Side-chain changes in an antibody Fv directed at YtxJ

The target was the bacillithiol system protein YtxJ from Cytophagales.

Target sequence: MSYPLNWKSLDTIEEFDRLVETSRDKPALIFKHRPSSPESTHALQTLEADWSISPENLDLYMVDVMKDKDVAEAVTDMAGVINEYPQVLLFADGVTMYDESREMISVKKIKLALKIINRTFKWMETRV

Starting Fv, with heavy (HC) and light (LC) chains each numbered sequentially: VH: QVQLQESGPGLVKPSETLSLTCTVSGFSVSDFTHHWVRQAPGKGLEWLGVIFASGEAAYNTPFTSRLTISVDTSKNQFSLKLSSVTAADTAVYYCARLNTFAFDHWGQGTLVTVSS VL: EIVLTQSPDFQSVTPKEKVTITCRASQSVDIYLHWYQQKPDQSPKLLIKHATTLESGIPSRFSGSGSGTDFTLTINSLEAEDAATYYCQQSYSGPYTFGQGTKLEIK

Computed backbone of the complex, before any changes:
């Protein structure tokens, strides 16, 4: 069994643009993966083994950084971060809210970032 | 290179509206949330509010009735308007970019003096 | 609203010495506590994000520690250029807030 979670492939710039728009309603996580990399595969396996986030709270996407280099670059160009792999990016409200790379990727940090994003969004609704 | 720059009048009369613009370069204004922070002379930093990529804004509680933050994506700018100013609004005004929940880049600041 | 209280408000320090500045939050901010340096007539500069992560280009003599409510900025072997005001800031909950600042001066 390779991937117990429901990852969606992010294969085109148009799909990335749609991800950014839909992130206004529900946060989305992008995992930038190099399948031929043992480091990248280990990070993905660890993330999935520790996973405890409900699919109702987060949409999951995967970019193959070798197959779809243009998508991988567009993601990090928008985020204003260095293009790395493995790397996760968390989008909410049309912007990048969190990123992490390599051995620092963890479910605990992603859950905390989601909690802060949801707190910020709830706060904004009461201040408009 | 990433840059933010404040511009606008340095002198505003009491009861009038303070208006500032932040021009960003090296990145798109729509790719981050943007914030205004001010600092009264000899005082600490005070967060004013934020503009989201959607064009929606949220304001610190004391400013909800007087503050408007807006964005103009065609000019790569966002703006601040503070109405009904008093001497208490004299401060250096900073624009800043939020990245992963920290202000990683700031403008140089612009002093606005509220005086007759 | 989360209040951040820094200590001390002011410190006169000797070069080469270790300096410790504390920030206490009125409620937990987890790791979403950041440190900024502001030199006279300059904008704030991010030093440390997420309590402990050193920002790119910042000298390694700066370090941060803590989580939850109690945080520390440490300057190991102070240099003359470190004379500045230091602010902690939380982004855990809106409205975002800053500490009142700690001014360091060289003796």
């Amino acid at each position: 069994m390779s991937y117990p979670l429901n990852w969606k492939s992010l294969d085109t710039i148009e799909e990335f643009d749609r991800l950014v728009e839909t992130s206004r309603d529900k946060p989305a996580l992008i995992f930038k993966h190099r399948p031929s990399s043992p480091e990248s595969t280990h990070a993905l396996q660890t993330l999935e083994a520790d996973w405890s986030i409900s699919p109702e709270n987060l949409d999951l996407y995967m970019v193959d950084v070798m197959k779809d280099k243009d998508v991988a670059e567009a993601v990090t160009d928008m985020a204003g971060v260095i293009n790395e792999y493995p790397q996760v990016l968390l989008f909410a409200d049309g912007v990048t809210m969190y990123d992490e790379s390599r051995e620092m990727i963890s479910v605990k940090k992603i859950k905390l970032a989601l909690k802060i994003i949801n707190r910020t969004f709830k706060w904004m609704e009461t201040r408009v | 290179q990433v840059q933010l720059q404040e511009s606008g009048p340095g002198l505003v009369k009491p009861s009038e509206t303070l208006s500032l613009t932040c021009t960003v370069s090296g990145f798109s204004v729509s790719d981050f949330t943007h914030h205004w922070v001010r600092q009264a002379p000899g005082k600490g930093l005070e967060w004013l509010g934020v503009i989201f990529a959607s064009g929606e804004a949220a304001y610190n509680t004391p400013f909800t009735s007087r503050l408007t933050i807006s964005v103009d994506t065609s000019k790569n700018q966002f703006s601040l308007k503070l109405s009904s100013v008093t001497a208490a609004d004299t401060a250096v005004y900073y624009c800043a970019r939020l990245n992963t929940f920290a202000f990683d880049h700031w403008g140089q600041g612009t002093l606005v003096t509220v005086s007759s | 609203e989360i209040v951040l209280t820094q200590s001390p408000d002011f410190q006169s320090v000797t070069p080469k010495e270790k300096v410790t500045i504390t920030c206490r939050a009125s409620q937990s901010v987890d790791i979403y506590l950041h440190w900024y340096q502001q030199k006279p007539d300059q904008s704030p500069k991010l030093l440390i994000k997420h309590a402990t992560t050193l920002e790119s280009g910042i000298p390694s003599r700066f370090s941060g520690s803590g989580s939850g409510t109690d945080f520390t900025l440490t300057i190991n072997s102070l240099e003359a250029e470190d004379a500045a005001t230091y602010y902690c800031q939380q982004s855990y909950s809106g409205p975002y807030t800053f500490g009142q600042g700690t001014k360091l001066e060289i003796k």

All structures and binding effects described here were predicted by computation, and none was measured.

Design 1. Changing LC tyrosine 32 to phenylalanine was computed to be unfavorable against the starting Fv, which served as the first reference. The tyrosine had rested against Leu112 and Ile116 on a target helix. With phenylalanine, the complex could not be modelled with confidence, so the contacts offered no explanation for the loss. The change was dropped.

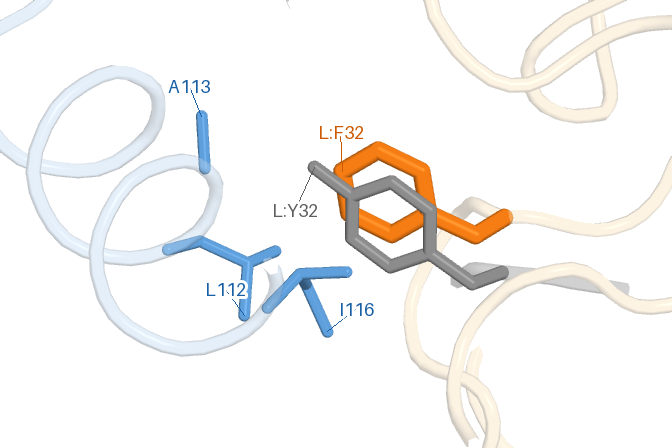
LC tyrosine 32 to phenylalanine, with the old side chain in gray, the new one in orange, and target Leu112, Ala113 and Ile116 in blue. In every panel, a dashed line is a polar contact in that particular model; the text goes by what most predictions agree on, which may be fewer bonds.

Design 2. LC tyrosine 32 to isoleucine came out ahead in the prediction. Like tyrosine, isoleucine lay against target Leu112 and Ile116. Elsewhere, HC Asp31 gained a backbone-to-backbone hydrogen bond with target Thr96, HC Phe101 traded target Met97 for Ala113, and LC Tyr92 left target Ile116 while gaining a backbone hydrogen bond to Arg119. A compact aliphatic group may have fitted this nonpolar patch better than either aromatic ring, letting the other loops settle. This design became the reference.

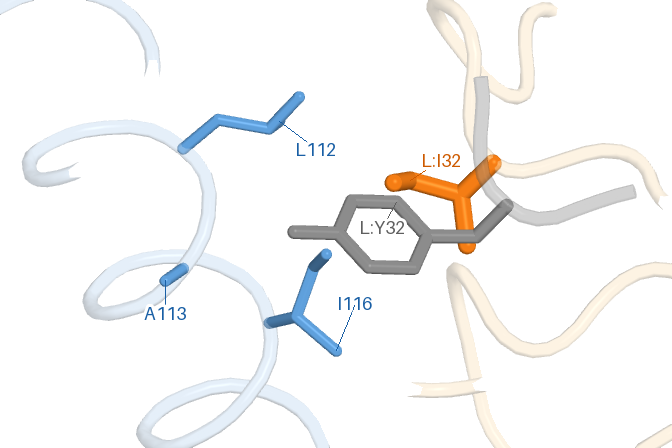
LC tyrosine 32 to isoleucine, beside target Leu112, Ala113 and Ile116.

Design 3. LC serine 93 to glutamate left the prediction about level and was not kept. The serine's hydrogen bond to target Arg119 gave way to packing and a salt bridge with the same residue, while LC Tyr92 lost its backbone hydrogen bond to that arginine. The new charge pair may only have replaced what was given up.

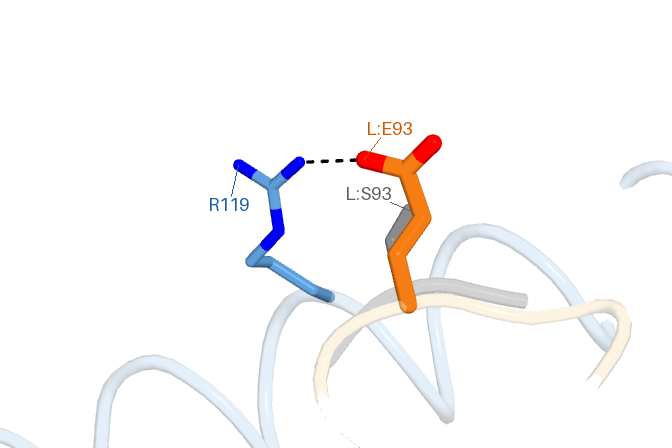
LC serine 93 to glutamate, with target Arg119.

Design 4. The change of HC alanine 57 to valine was computed to be neutral, and the reference stood. Both residues only grazed target Met124, so the added nonpolar bulk apparently found little surface to bury.

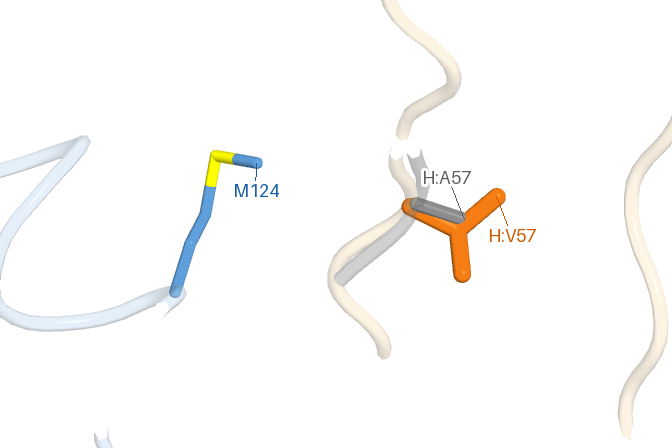
HC alanine 57 to valine, near target Met124.

Design 5. HC phenylalanine 101 to leucine brought a large predicted loss. The ring had touched target Tyr98, Ala113, Ile116 and Ile117, spanning a strand and a helix, whereas leucine reached only Ile116. The backbone hydrogen bonds from HC Asp31 to target Thr96 and from LC Tyr92 to target Arg119 also disappeared, although that tyrosine regained target Ile116. Leucine is hydrophobic too, but it probably lacked the reach and flat face needed to fill this space. Phenylalanine was retained.

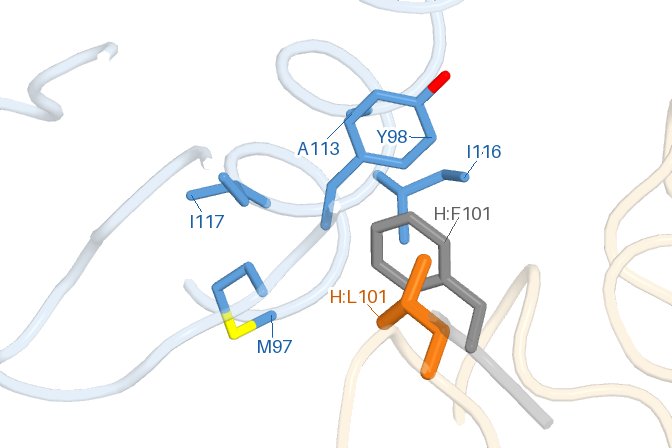
HC phenylalanine 101 to leucine, among target Met97, Tyr98, Ala113, Ile116 and Ile117.

Design 6. With LC tyrosine 92 changed to arginine, the design was far inferior by the score and was set aside. The tyrosine had leaned against target Lys115 and Arg119, hydrogen bonding to the former and, through its backbone, to the latter. No reliable arrangement emerged for the variant. Losing the ring and placing a positive charge beside these basic residues were plausible causes.

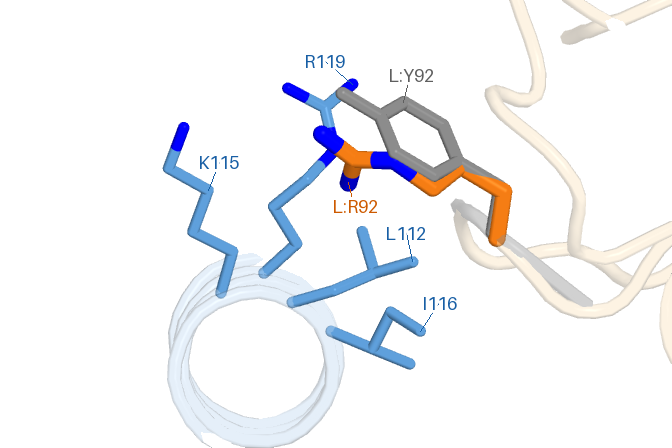
LC tyrosine 92 to arginine, with target Leu112, Lys115, Ile116 and Arg119.

Design 7. LC tyrosine 96 to threonine roughly matched the reference in silico and was not adopted. Tyrosine had only brushed target Thr120, and threonine made no persistent contact. The backbone hydrogen bond from LC Gly94 to target Trp123 was lost as well, which suggested that neither it nor the ring was essential.

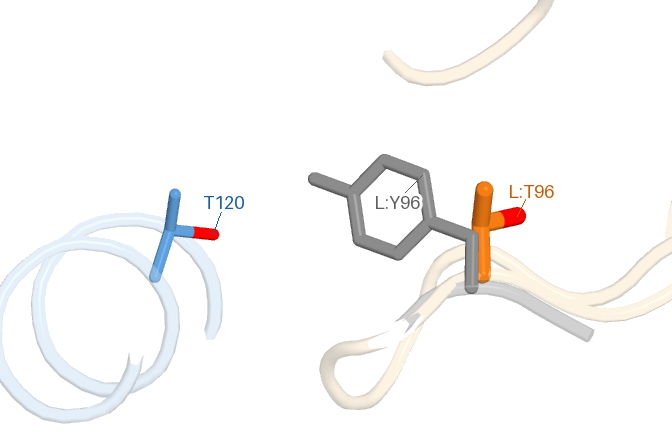
LC tyrosine 96 to threonine, near target Thr120.

Design 8. The prediction hardly moved on changing HC serine 54 to glycine. Serine had made glancing contact with target Arg24 and Asp93, and glycine kept only a faint touch on Arg24. The position appeared peripheral, and serine stayed.

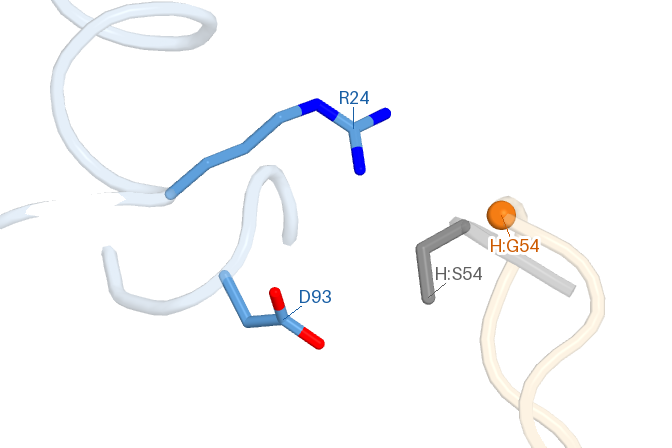
HC serine 54 to glycine, with target Arg24 and Asp93.

Design 9. HC phenylalanine 101 to arginine underperformed the reference in silico by a wide margin and was discarded. It removed the ring that had nestled among target Tyr98, Ala113, Ile116 and Ile117, and it yielded no dependable model of the complex. Such a largely nonpolar pocket would be expected to compensate poorly for stripping water from a charged group.

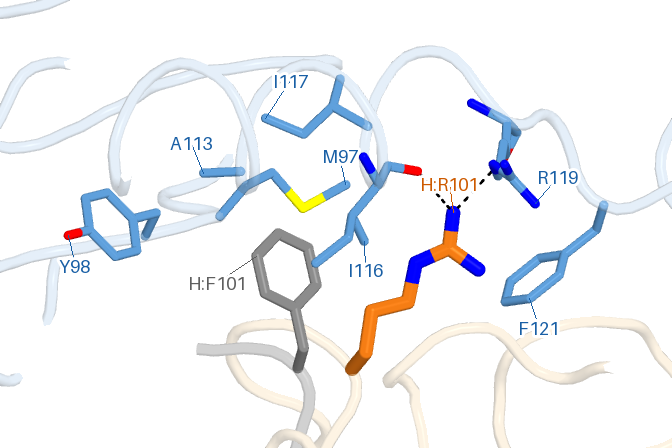
HC phenylalanine 101 to arginine, among target residues including Tyr98, Ala113, Ile116 and Ile117.

Design 10. LC proline 95 to methionine gave neither a predicted gain nor a loss. Either side chain lay against target Trp123. With methionine, HC Phe52 parted from target Asp93, HC Ala58 parted from target Met124, and LC Ser93 lost its hydrogen bond to target Arg119. The contacts did not explain why these losses cost so little. The reference was unchanged.

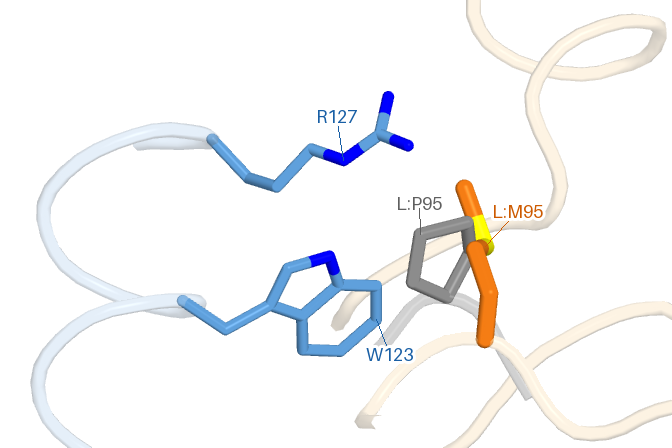
LC proline 95 to methionine, with target Trp123 and Arg127.

Design 11. Changing LC serine 93 to tryptophan produced a near tie by the score, so serine remained. The indole rested on target Arg119 in place of the serine's hydrogen bond, and LC Tyr92 picked up contacts with target Leu112 and Ile116. The added packing seemed to balance the lost polar interaction.

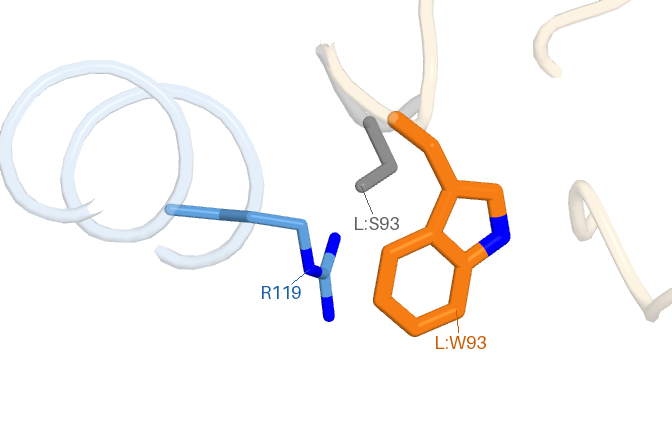
LC serine 93 to tryptophan, beside target Arg119.

Design 12. LC aspartate 30 to arginine came out far behind in the prediction and was not kept. Aspartate had sat against target Leu112, and the variant could not be placed on the target with any certainty. Reversing the charge near target Lys115 may have introduced repulsion, although the aspartate had shown no salt bridge to that lysine.

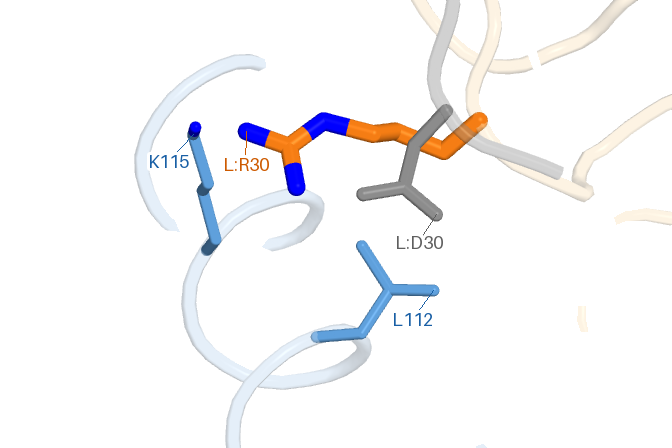
LC aspartate 30 to arginine, with target Leu112 and Lys115.

Design 13. LC serine 93 to tyrosine was computed to be about equal to the reference, which was retained. As with tryptophan, a ring against target Arg119 replaced the hydrogen bond, and LC Tyr92 reached target Leu112 and Ile116. Small polar, acidic and aromatic residues had thus all fared alike here.

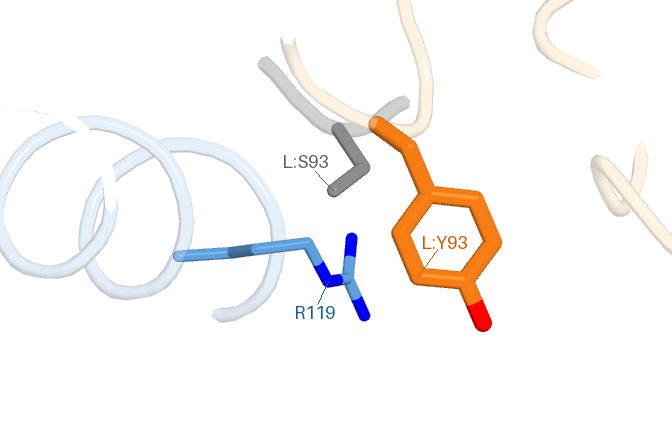
LC serine 93 to tyrosine, beside target Arg119.

Design 14. LC glycine 94 to proline outperformed the reference in silico. Glycine had offered a backbone hydrogen bond to target Trp123, while proline instead fitted against Arg119, Thr120 and Trp123 along the target helix. HC Phe52 gained contact with target Val95, and LC Tyr92 with target Leu112 and Ile116, although LC Ser93 lost its hydrogen bond to target Arg119. Proline probably buried more surface and may also have stiffened the loop in a suitable shape. It joined LC Ile32 in the new reference.

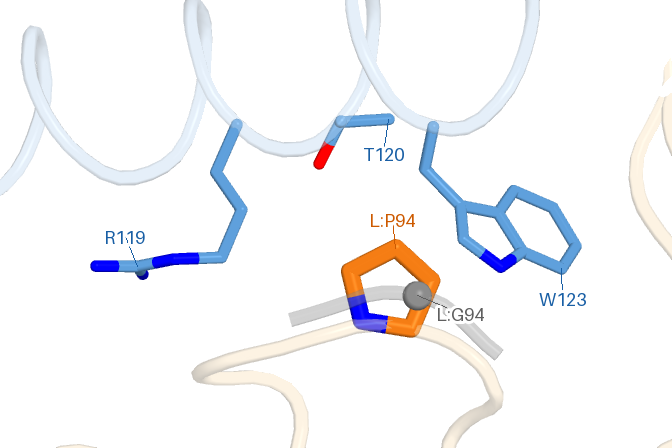
LC glycine 94 to proline, with target Arg119, Thr120 and Trp123.

Design 15. Changing HC threonine 100 to serine gave a predicted gain. Threonine had touched target Tyr98 and hydrogen bonded to Asp99. Serine preserved both interactions and added a backbone-to-backbone hydrogen bond with target Met97 and a hydrogen bond to the backbone of Asp99, while LC Pro95 lost contact with target Trp123. Removing the methyl group plausibly let the loop approach the target strand more closely without sacrificing the hydroxyl. The change was carried forward.

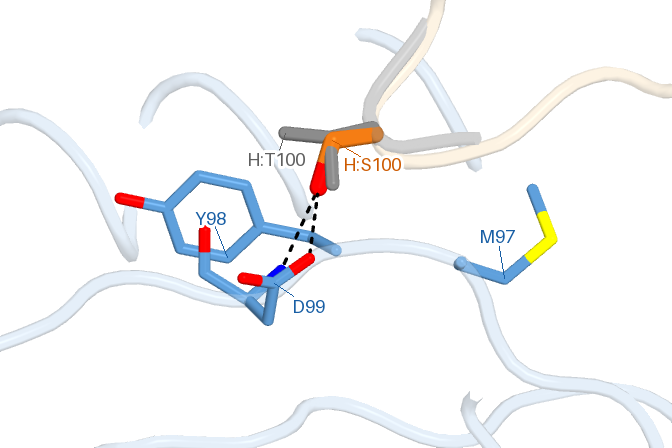
HC threonine 100 to serine, with target Met97, Tyr98 and Asp99.

Design 15 was the best of the series. It combined LC Ile32, LC Pro94 and HC Ser100, came out far ahead of the starting Fv in the prediction, and had a confidently modelled interface.

Final sequence: VH: QVQLQESGPGLVKPSETLSLTCTVSGFSVSDFTHHWVRQAPGKGLEWLGVIFASGEAAYNTPFTSRLTISVDTSKNQFSLKLSSVTAADTAVYYCARLNSFAFDHWGQGTLVTVSS VL: EIVLTQSPDFQSVTPKEKVTITCRASQSVDIILHWYQQKPDQSPKLLIKHATTLESGIPSRFSGSGSGTDFTLTINSLEAEDAATYYCQQSYSPPYTFGQGTKLEIK

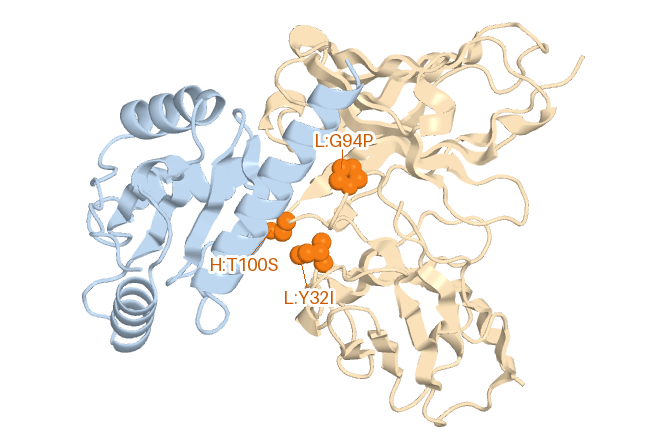
The final complex, with the target in pale blue, the Fv in pale orange, and side chains that differ from the start as orange spheres.

Overall, the predictions favored a binder that covered the target's helical surface from Leu112 to Met124 with well-fitted nonpolar groups and hydrogen bonded to the strand from Thr96 to Asp99. Between helix and strand, the aromatic ring of HC Phe101 was strongly preferred. Along the helix, the favored residues were a branched aliphatic at LC 32 against target Leu112 and Ile116, tyrosine at LC 92 beside target Lys115 and Arg119, and proline at LC 94 against target Arg119 and Trp123. At the strand, a small hydroxyl side chain at HC 100 was favored, accompanied by backbone pairing there and at HC Asp31.

The predictions disfavored arginine at LC 30, LC 92 or HC 101, leucine at HC 101, and the aromatic rings tried at LC 32. The substitutions tested at HC 54 and 57 and at LC 93, 95 and 96 made little computed difference, even when they added bulk or a salt bridge.